# Nanobody mutations at a strand and helix surface of Mmar10_0052

The site examined on the UPF0235 protein Mmar10_0052, from Alphaproteobacteria, posed a problem of mixed chemistry. An N-terminal strand lay near a helix, and aliphatic side chains shared the surface with carboxylates. Burying hydrocarbon is generally favorable, whereas taking water away from a charge or a peptide group is costly unless a new partner replaces it.

Target sequence: MISVSSDAIAVQVRLAPGASRDCLAGSQADAAERHYLVARVRAIPEKGKANAALIALLARQLGIPKRDIDVIRGATSRMKTVRISANGPEQDRIVAQLEAFADERTPD

Starting nanobody sequence: QLQLVESGGGLVQAGGSMRLSCAASRNLGFSPMGWHRQAPGKQRELVAKISSEGTEFADSVKGRFTISRDNTKNTVYLQMNSLKVEDTAVYYCAAEKKRYQITYWGQGTQVTVSS

This is the structural model for those sequences.
């Protein structure tokens, strides 16, 4: 689900566009036992709108600038790889926050 | 912050041997650790993994590579024997935290096998 390198965190995300609200909704596993962070966004799946909403959601929830967040794989897919630029203690904080979101049950 | 530092890479002739080391910045106990590699234009692939359940190898390296762990030094070793040109890649150390499938990666070390 999460890959941590010296200057980046990569997160596997399952995006649900057209939802009733923007939220992080825990984690799920697929049939191959791969884990994904679940993200819901109100934005519809039009070119770039859902991806932009995902970036904005993560920026708000993690307390980081949007410029540090990129969708690097799966731009047209519900299954995405998101890269977060971070190092040092900030990286540890972000990983801990992602772990906490992965533990949460969907509030809706 | 967990850091993984690879060493031991370089240039070697086909048929030769090389040993890679990966030092972790803290004690990981029996957490899964291993090696992946990425050749130019290819996806990163598992090479070898060591965990509390034993060792695991890619089919392409079975019988030629061995993996070991020294927990007193927080270090994992990859012994590579009978090297082939096809083994040329950047080799990445990895450590796993199973609860959320978190993987920590080193920066990689180049292994080049010349004919």
């Amino acid at each position: 689900m999460i890959s941590v390198s010296s200057d980046a965190i990569a997160v596997q995300v399952r995006l649900a566009p057209g939802a009733s609200r923007d939220c992080l909704a825990g984690s799920q596993a697929d049939a191959a036992e791969r884990h994904y962070l679940v993200a819901r966004v109100r934005a519809i799946p039009e070119k770039g709108k859902a991806n932009a909403a995902l970036i904005a959601l993560l920026a708000r929830q993690l307390g980081i600038p949007k410029r540090d967040i990129d969708v690097i794989r799966g731009a047209t897919s519900r299954m995405k790889t998101v890269r977060i630029s971070a190092n040092g203690p900030e990286q540890d904080r972000i990983v801990a926050q992602l772990e906490a979101f992965a533990d949460e049950r969907t509030p809706d | 912050q967990l850091q993984l530092v690879e060493s031991g890479g370089g240039l070697v002739q086909a048929g030769g041997s090389m040993r890679l080391s990966c030092a972790a910045s803290r004690n990981l106990g029996f957490s899964p650790m291993g090696w992946h590699r990425q050749a130019p234009g290819k996806q990163r692939e598992l090479v070898a993994k060591i965990s509390s359940e034993g060792t695991e190898f890619a089919d392409s390296v079975k019988g030629r590579f061995t993996i070991s762990r020294d927990n007193t030094k927080n270090t994992v070793y990859l012994q590579m024997n009978s090297l082939k040109v096809e083994d040329t890649a950047v080799y990445y150390c990895a450590a796993e935290k199973k609860r959320y499938q978190i993987t920590y990666w080193g920066q990689g070390t180049q292994v080049t096998v010349s004919s």

All complexes were computer models, and every binding outcome was predicted from them rather than measured. At each step, a script introduced mutations into the best design so far, called the reference. Residues were numbered sequentially along each chain, without an antibody numbering scheme.

## Step 1: p.Thr103Tyr + p.Tyr104Ile

The mutations p.Thr103Tyr + p.Tyr104Ile, in the binder's third complementarity-determining region (CDR3), were expected to reduce affinity. They effectively moved an aromatic ring one position earlier in the loop. Neither design could be placed reliably on the target, so contacts offered no explanation, and the starting sequence remained the reference.

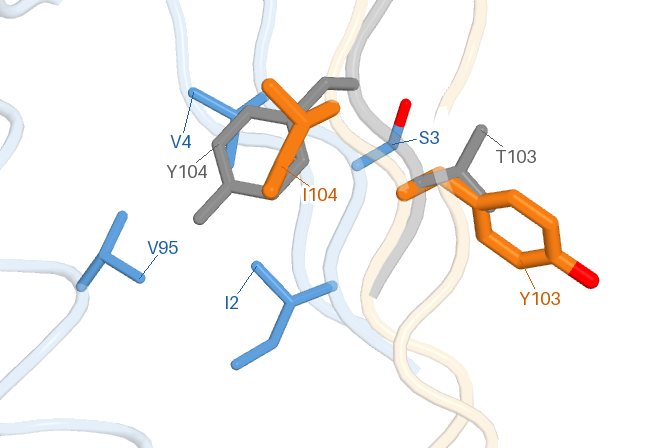
The p.Thr103Tyr + p.Tyr104Ile mutations are shown with old side chains in gray, new ones in orange, and target Ile2, Ser3, Val4 and Val95 in blue. In every panel, a dashed line is a polar contact in that particular model; only those that persist from model to model count as bonds in the text.

## Step 2: p.Arg99His + p.Tyr100Asn

With p.Arg99His + p.Tyr100Asn, the modelled interaction got weaker. CDR3 exchanged a cation and a large aromatic group for smaller polar side chains, but its position on the target stayed uncertain. The pair was discarded.

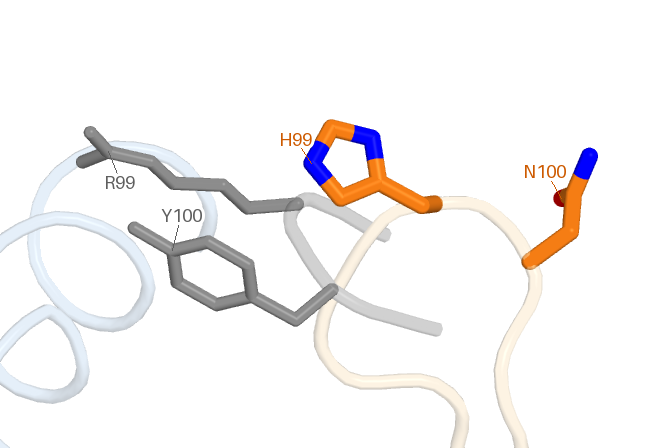
The p.Arg99His + p.Tyr100Asn mutations are shown with the old binder laid onto the new pose and no target residue near enough to draw.

## Step 3: p.Gln101Val + p.Tyr104Thr

The variant p.Gln101Val + p.Tyr104Thr was expected to be a weaker binder than the starting design. Both new CDR3 residues were β-branched, a shape that generally suits extended backbones, yet no dependable binding geometry emerged. The reference was unchanged.

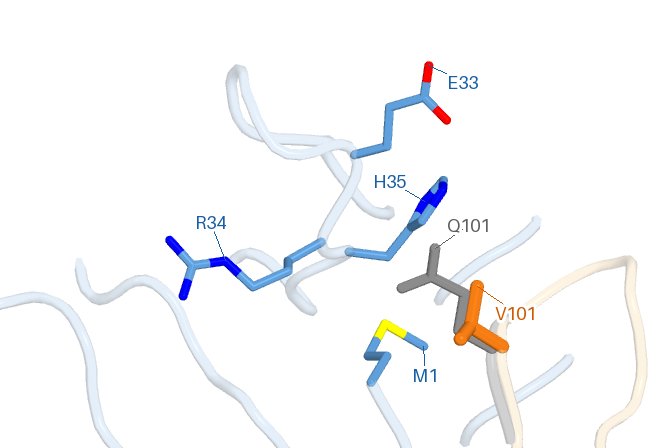
The p.Gln101Val mutation appears beside target Met1, Glu33, Arg34 and His35.

## Step 4: p.Arg99Lys + p.Tyr100Ile

Introducing p.Arg99Lys + p.Tyr100Ile was expected to enhance affinity, and this variant became the reference. The nanobody now adopted a well-defined position, with its Ile100 resting against Glu99 of the target helix and its Lys99 only grazing target Asp103.

Further along CDR3, the backbone of Gln101 hydrogen-bonded to that of target Met1 and Ile2, and the backbone of Thr103 to that of target Ile2 and Val4, as in paired β-strands. Isoleucine may have favored this extended conformation while covering the hydrocarbon portion of the glutamate, although its contribution could not be separated from that of the lysine.

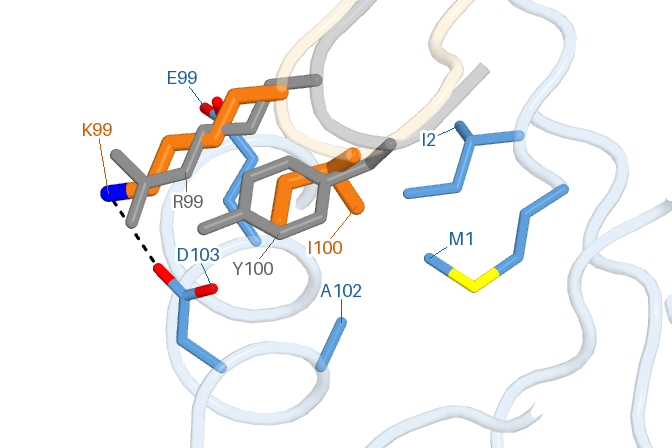
The p.Arg99Lys + p.Tyr100Ile mutations are drawn with target Met1, Ile2, Glu99, Ala102 and Asp103.

## Step 5: p.Gln101Val + p.Ile102Phe + p.Tyr104Val

The modelled interaction got much weaker with p.Gln101Val + p.Ile102Phe + p.Tyr104Val. In the reference, binder Gln101 lay against target His35 and hydrogen-bonded to the backbone of Glu33 and His35. Binder Ile102 touched target Ile2 and Glu99, while binder Tyr104 covered target Val4. The variant had no reliable placement and was dropped. Crowding by phenylalanine or the shorter reach of either valine could have been responsible.

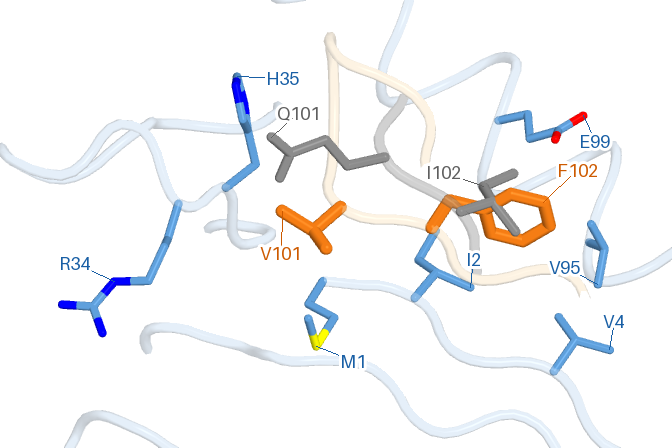
The p.Gln101Val + p.Ile102Phe mutations are shown among target Met1, Ile2, Val4, Arg34, His35, Val95 and Glu99.

## Step 6: p.Gln101His + p.Ile102Leu

The pair p.Gln101His + p.Ile102Leu was expected to leave affinity about the same. Binder His101 preserved the strand pairing and the packing against target His35, and formed a hydrogen bond to that residue in place of glutamine's bonds to the Glu33 and His35 backbone. Binder Leu102 still met target Ile2 and Glu99 and also reached Val95. The main interactions thus survived, consistent with the neutral result, and neither mutation was adopted at this step.

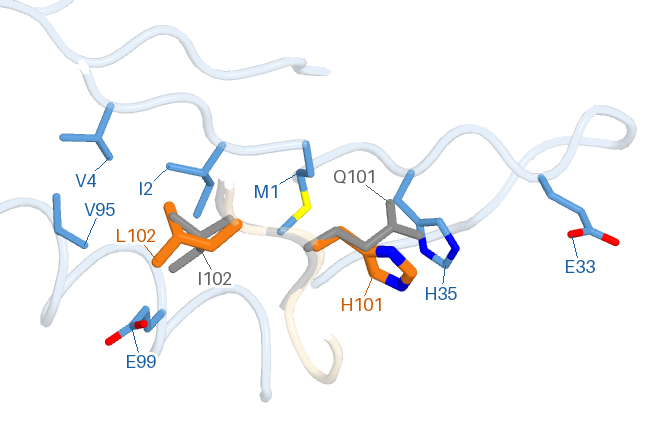
The p.Gln101His + p.Ile102Leu mutations appear with target Met1, Ile2, Val4, Glu33, His35, Val95 and Glu99.

## Step 7: p.Ile100Glu + p.Ile102Met + p.Tyr104Val

Together, p.Ile100Glu + p.Ile102Met + p.Tyr104Val were expected to reduce affinity sharply. The replaced residues had packed against target Glu99, Ile2 and Val4, and without them the complex was poorly defined. A carboxylate at binder position 100 would plausibly have been repelled by the acidic helix, though the flexible methionine and the missing ring were also candidate causes. The reference stood.

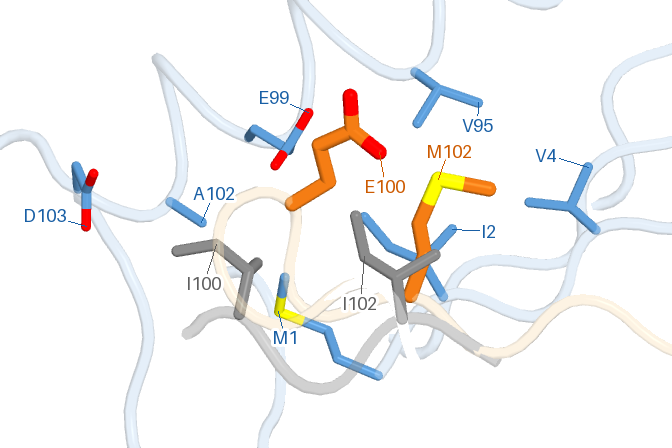
The p.Ile100Glu + p.Ile102Met mutations are laid onto the earlier design's pose, beside target Met1, Ile2, Val4, Val95, Glu99, Ala102 and Asp103.

## Step 8: p.Lys99Tyr + p.Thr103His

The design carrying p.Lys99Tyr + p.Thr103His was expected to be a far weaker binder and was set aside. Binder Lys99 had made only marginal contact with target Asp103, whereas Thr103 had paired with the target strand. The variant could not be positioned with confidence. Side chains influence backbone conformation, so losing the β-branched threonine may have disturbed the pairing, but an effect of the tyrosine could not be excluded.

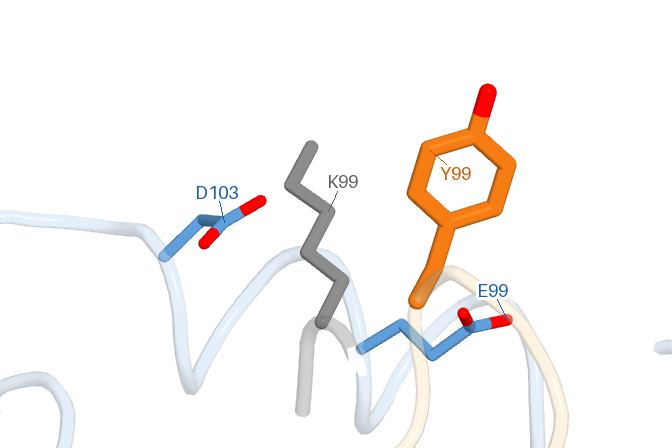
The p.Lys99Tyr mutation is superimposed on the earlier design's pose, with target Glu99 and Asp103.

## Step 9: p.Leu28Ser + p.Ile102Leu + p.Thr103Val

With p.Leu28Ser + p.Ile102Leu + p.Thr103Val, the modelled interaction got stronger, and all three mutations entered the reference. Binder Leu102 contacted target Ile2 and Val95, where isoleucine had contacted Ile2 and Glu99, giving it more uniformly nonpolar partners. Binder Val103, similar in shape to threonine, kept the backbone bonds to target Ile2 and Val4. Position 28, in CDR1, made no persistent target contact before or after.

Better hydrophobic matching was a reasonable interpretation. However, the same leucine had been part of the neutral pair in step 6, so the gain could not be assigned to it alone.

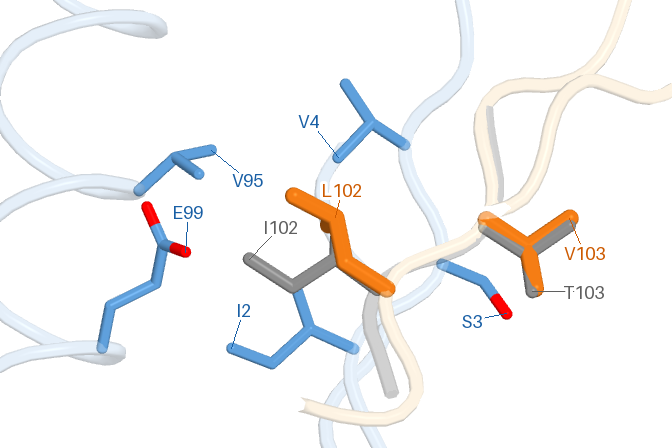
The p.Ile102Leu + p.Thr103Val mutations are drawn beside target Ile2, Ser3, Val4, Val95 and Glu99.

## Step 10: p.Val103Ala + p.Tyr104Val

The combination p.Val103Ala + p.Tyr104Val was expected to reduce affinity greatly. It shortened both the binder residue paired with target Ile2 and Val4 and the one covering Val4, and no trustworthy arrangement remained. Alanine's lower strand propensity and the loss of aromatic surface may both have mattered. Neither mutation was kept.

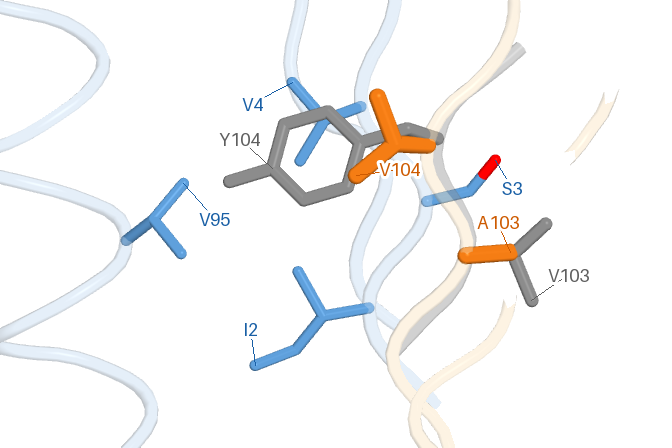
The p.Val103Ala + p.Tyr104Val mutations are shown with target Ile2, Ser3, Val4 and Val95.

## Step 11: p.Ile100Lys + p.Gln101Leu + p.Leu102Trp

After p.Ile100Lys + p.Gln101Leu + p.Leu102Trp, the nanobody was expected to be a much weaker binder. This segment had contacted target Glu99, Met1, Ile2, His35 and Val95, but its placement now became uncertain. Any attraction between lysine and the acidic helix was apparently insufficient, perhaps because tryptophan was too large for the space between target Ile2 and Val95. The reference was retained.

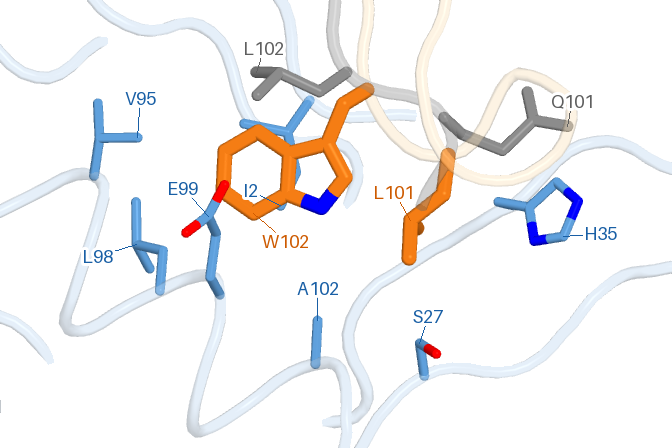
The p.Gln101Leu + p.Leu102Trp mutations appear among target Ile2, Ser27, His35, Val95, Leu98, Glu99 and Ala102.

## Step 12: p.Lys97Asn + p.Tyr104Lys

The modelled interaction became far weaker on introducing p.Lys97Asn + p.Tyr104Lys, and the pair was rejected. Lys97 in CDR3 had only brushed target Glu99, while Tyr104 had rested on target Val4. The variant gave no dependable contacts to compare, but moving a positive charge from beside a carboxylate to beside a hydrocarbon would plausibly have been unfavorable at both positions.

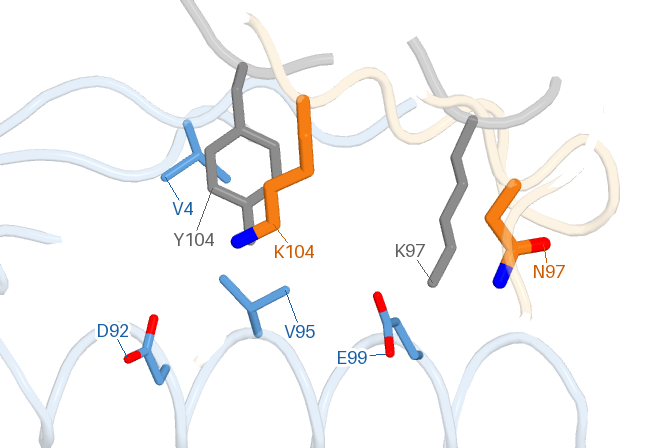
The p.Lys97Asn + p.Tyr104Lys mutations are drawn with target Val4, Asp92, Val95 and Glu99.

## Step 13: p.Leu102Asn + p.Val103Asn

The mutations p.Leu102Asn + p.Val103Asn were expected to reduce affinity severely and were not carried forward. The original residues had supplied packing against target Ile2 and Val95 and backbone pairing with Ile2 and Val4. Asparagine is polar and generally a poor strand former, so it probably suited neither role, in keeping with the loss of a well-defined complex.

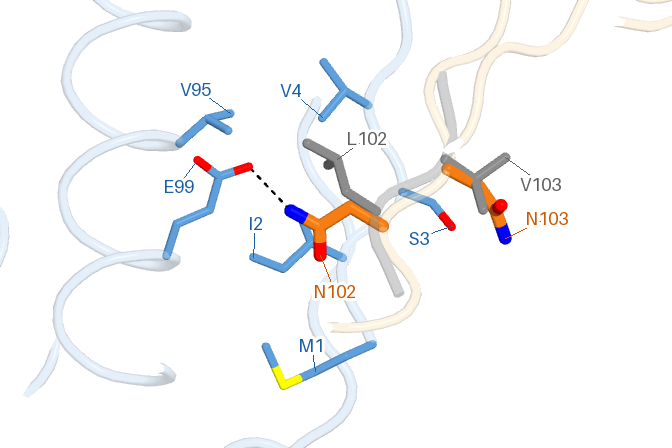
The p.Leu102Asn + p.Val103Asn mutations are shown beside target Met1, Ile2, Ser3, Val4, Val95 and Glu99.

## Step 14: p.Pro32Ser + p.Lys99Pro

The variant p.Pro32Ser + p.Lys99Pro was expected to be a far stronger binder and became the reference. Binder Lys99 had by then no lasting target contact, whereas the backbone of Pro99 accepted a hydrogen bond from target His35. Position 32, in CDR1, did not steadily engage the target with either residue.

Contacts also appeared elsewhere. Binder Gln1 settled against target Asn87, and target Asp92 gained a hydrogen bond from the backbone of binder Leu2 and a salt bridge with binder Arg26. Because proline restricts backbone rotation, adding it to CDR3 or removing it from CDR1 may have adjusted how the whole nanobody sat. The two effects were not separated.

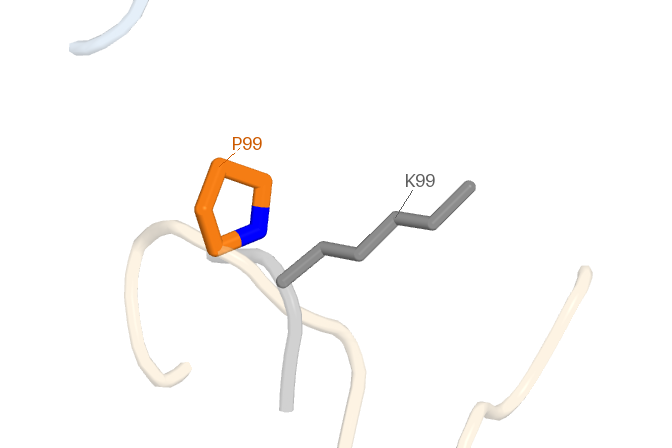
The p.Lys99Pro mutation is shown with no target residue close enough to be drawn.

## Step 15: p.Gln101Ser + p.Val103Thr

With p.Gln101Ser + p.Val103Thr, the modelled interaction was essentially unchanged, and the reference was kept. Binder Ser101 lacked glutamine's contacts with target Glu33 and His35, but both new residues maintained the backbone pairing along target Met1, Ile2 and Val4. This suggested that the main chain mattered more here than the glutamine side chain did.

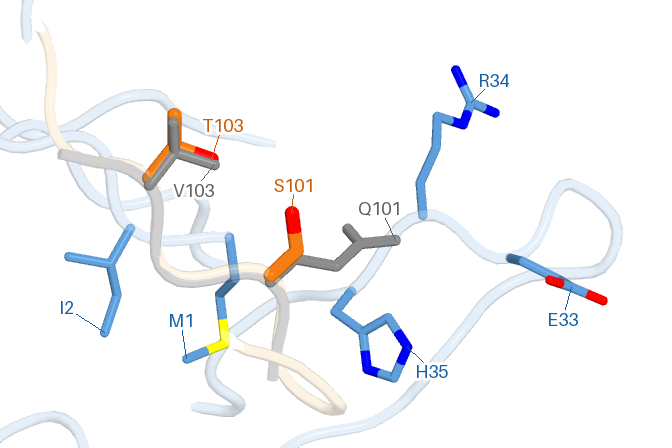
The p.Gln101Ser + p.Val103Thr mutations appear with target Met1, Ile2, Glu33, Arg34 and His35.

## Step 16: p.Ile100Met + p.Tyr104Leu

Introducing p.Ile100Met + p.Tyr104Leu was expected to reduce affinity greatly, and the variant was discarded. Binder Met100 touched target Met1 and Ala102, as isoleucine had, but exchanged Glu99 for His35. Binder Leu104 still met target Val4, while the unmutated Leu102 lost its contact with target Val95. The loop may therefore have fitted less closely against the helix, although these modest changes only partly explained so large an effect.

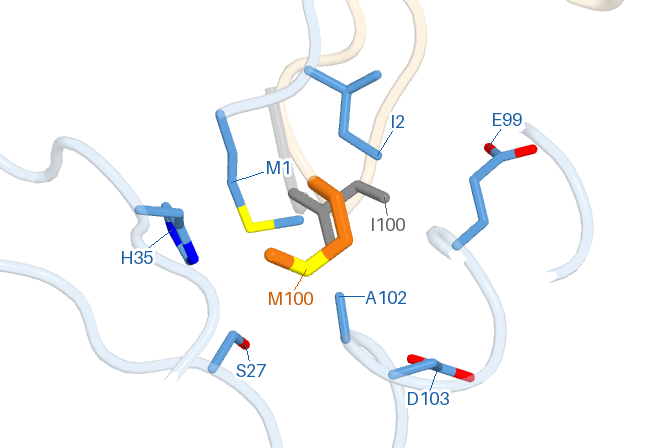
The p.Ile100Met mutation is drawn among target Met1, Ile2, Ser27, His35, Glu99, Ala102 and Asp103.

## The resulting design and the preferences of the site

The best design overall was that of step 14, which was expected to be a far stronger binder than the starting nanobody. Relative to the start, it carried p.Leu28Ser + p.Pro32Ser + p.Arg99Pro + p.Tyr100Ile + p.Ile102Leu + p.Thr103Val, and its interface was predicted with confidence.

Final sequence: QLQLVESGGGLVQAGGSMRLSCAASRNSGFSSMGWHRQAPGKQRELVAKISSEGTEFADSVKGRFTISRDNTKNTVYLQMNSLKVEDTAVYYCAAEKKPIQLVYWGQGTQVTVSS

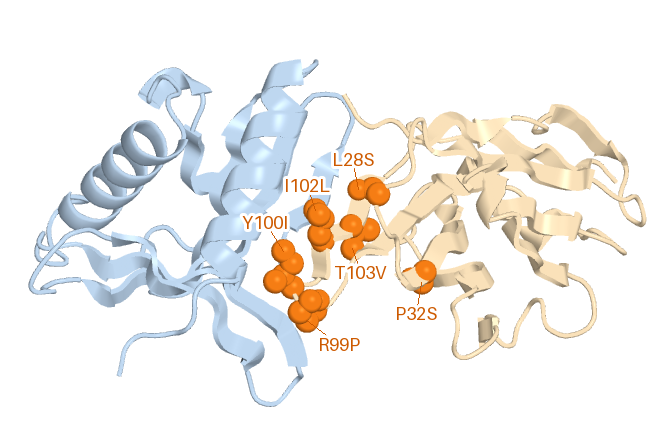
The whole final complex is shown with the target in pale blue, the binder in pale orange, and side chains that differ from the start as orange spheres.

The predictions favored a binder that paired with the target's N-terminal strand, through the backbones of Gln101, Val103 and framework Trp105. Binder position 101 accommodated polar glutamine, histidine or serine, and position 103 suited β-branched valine or threonine. The intervening side chains supplied packing: Ile100 against target Met1, Glu99 and Ala102, Leu102 against target Ile2, Val95 and Glu99, and aromatic Tyr104 against target Val4.

Around this core, the favored design met the acidic helix with salt bridges from binder Arg26 to target Asp92 and from binder Lys97 to target Glu99. Its N-terminal residues hydrogen-bonded to target Ser6, Gly88 and Asp92, and its Pro99, acquired together with Ser32, offered a backbone carbonyl to target His35.

Since mutations were always made in groups, the evidence against any single one was indirect. With that limit, the predictions favored keeping binder Tyr104 and avoiding charged residues or methionine at position 100, aliphatic residues at 101, aromatic residues, methionine or asparagine at 102, and the loss of β-branching at 103.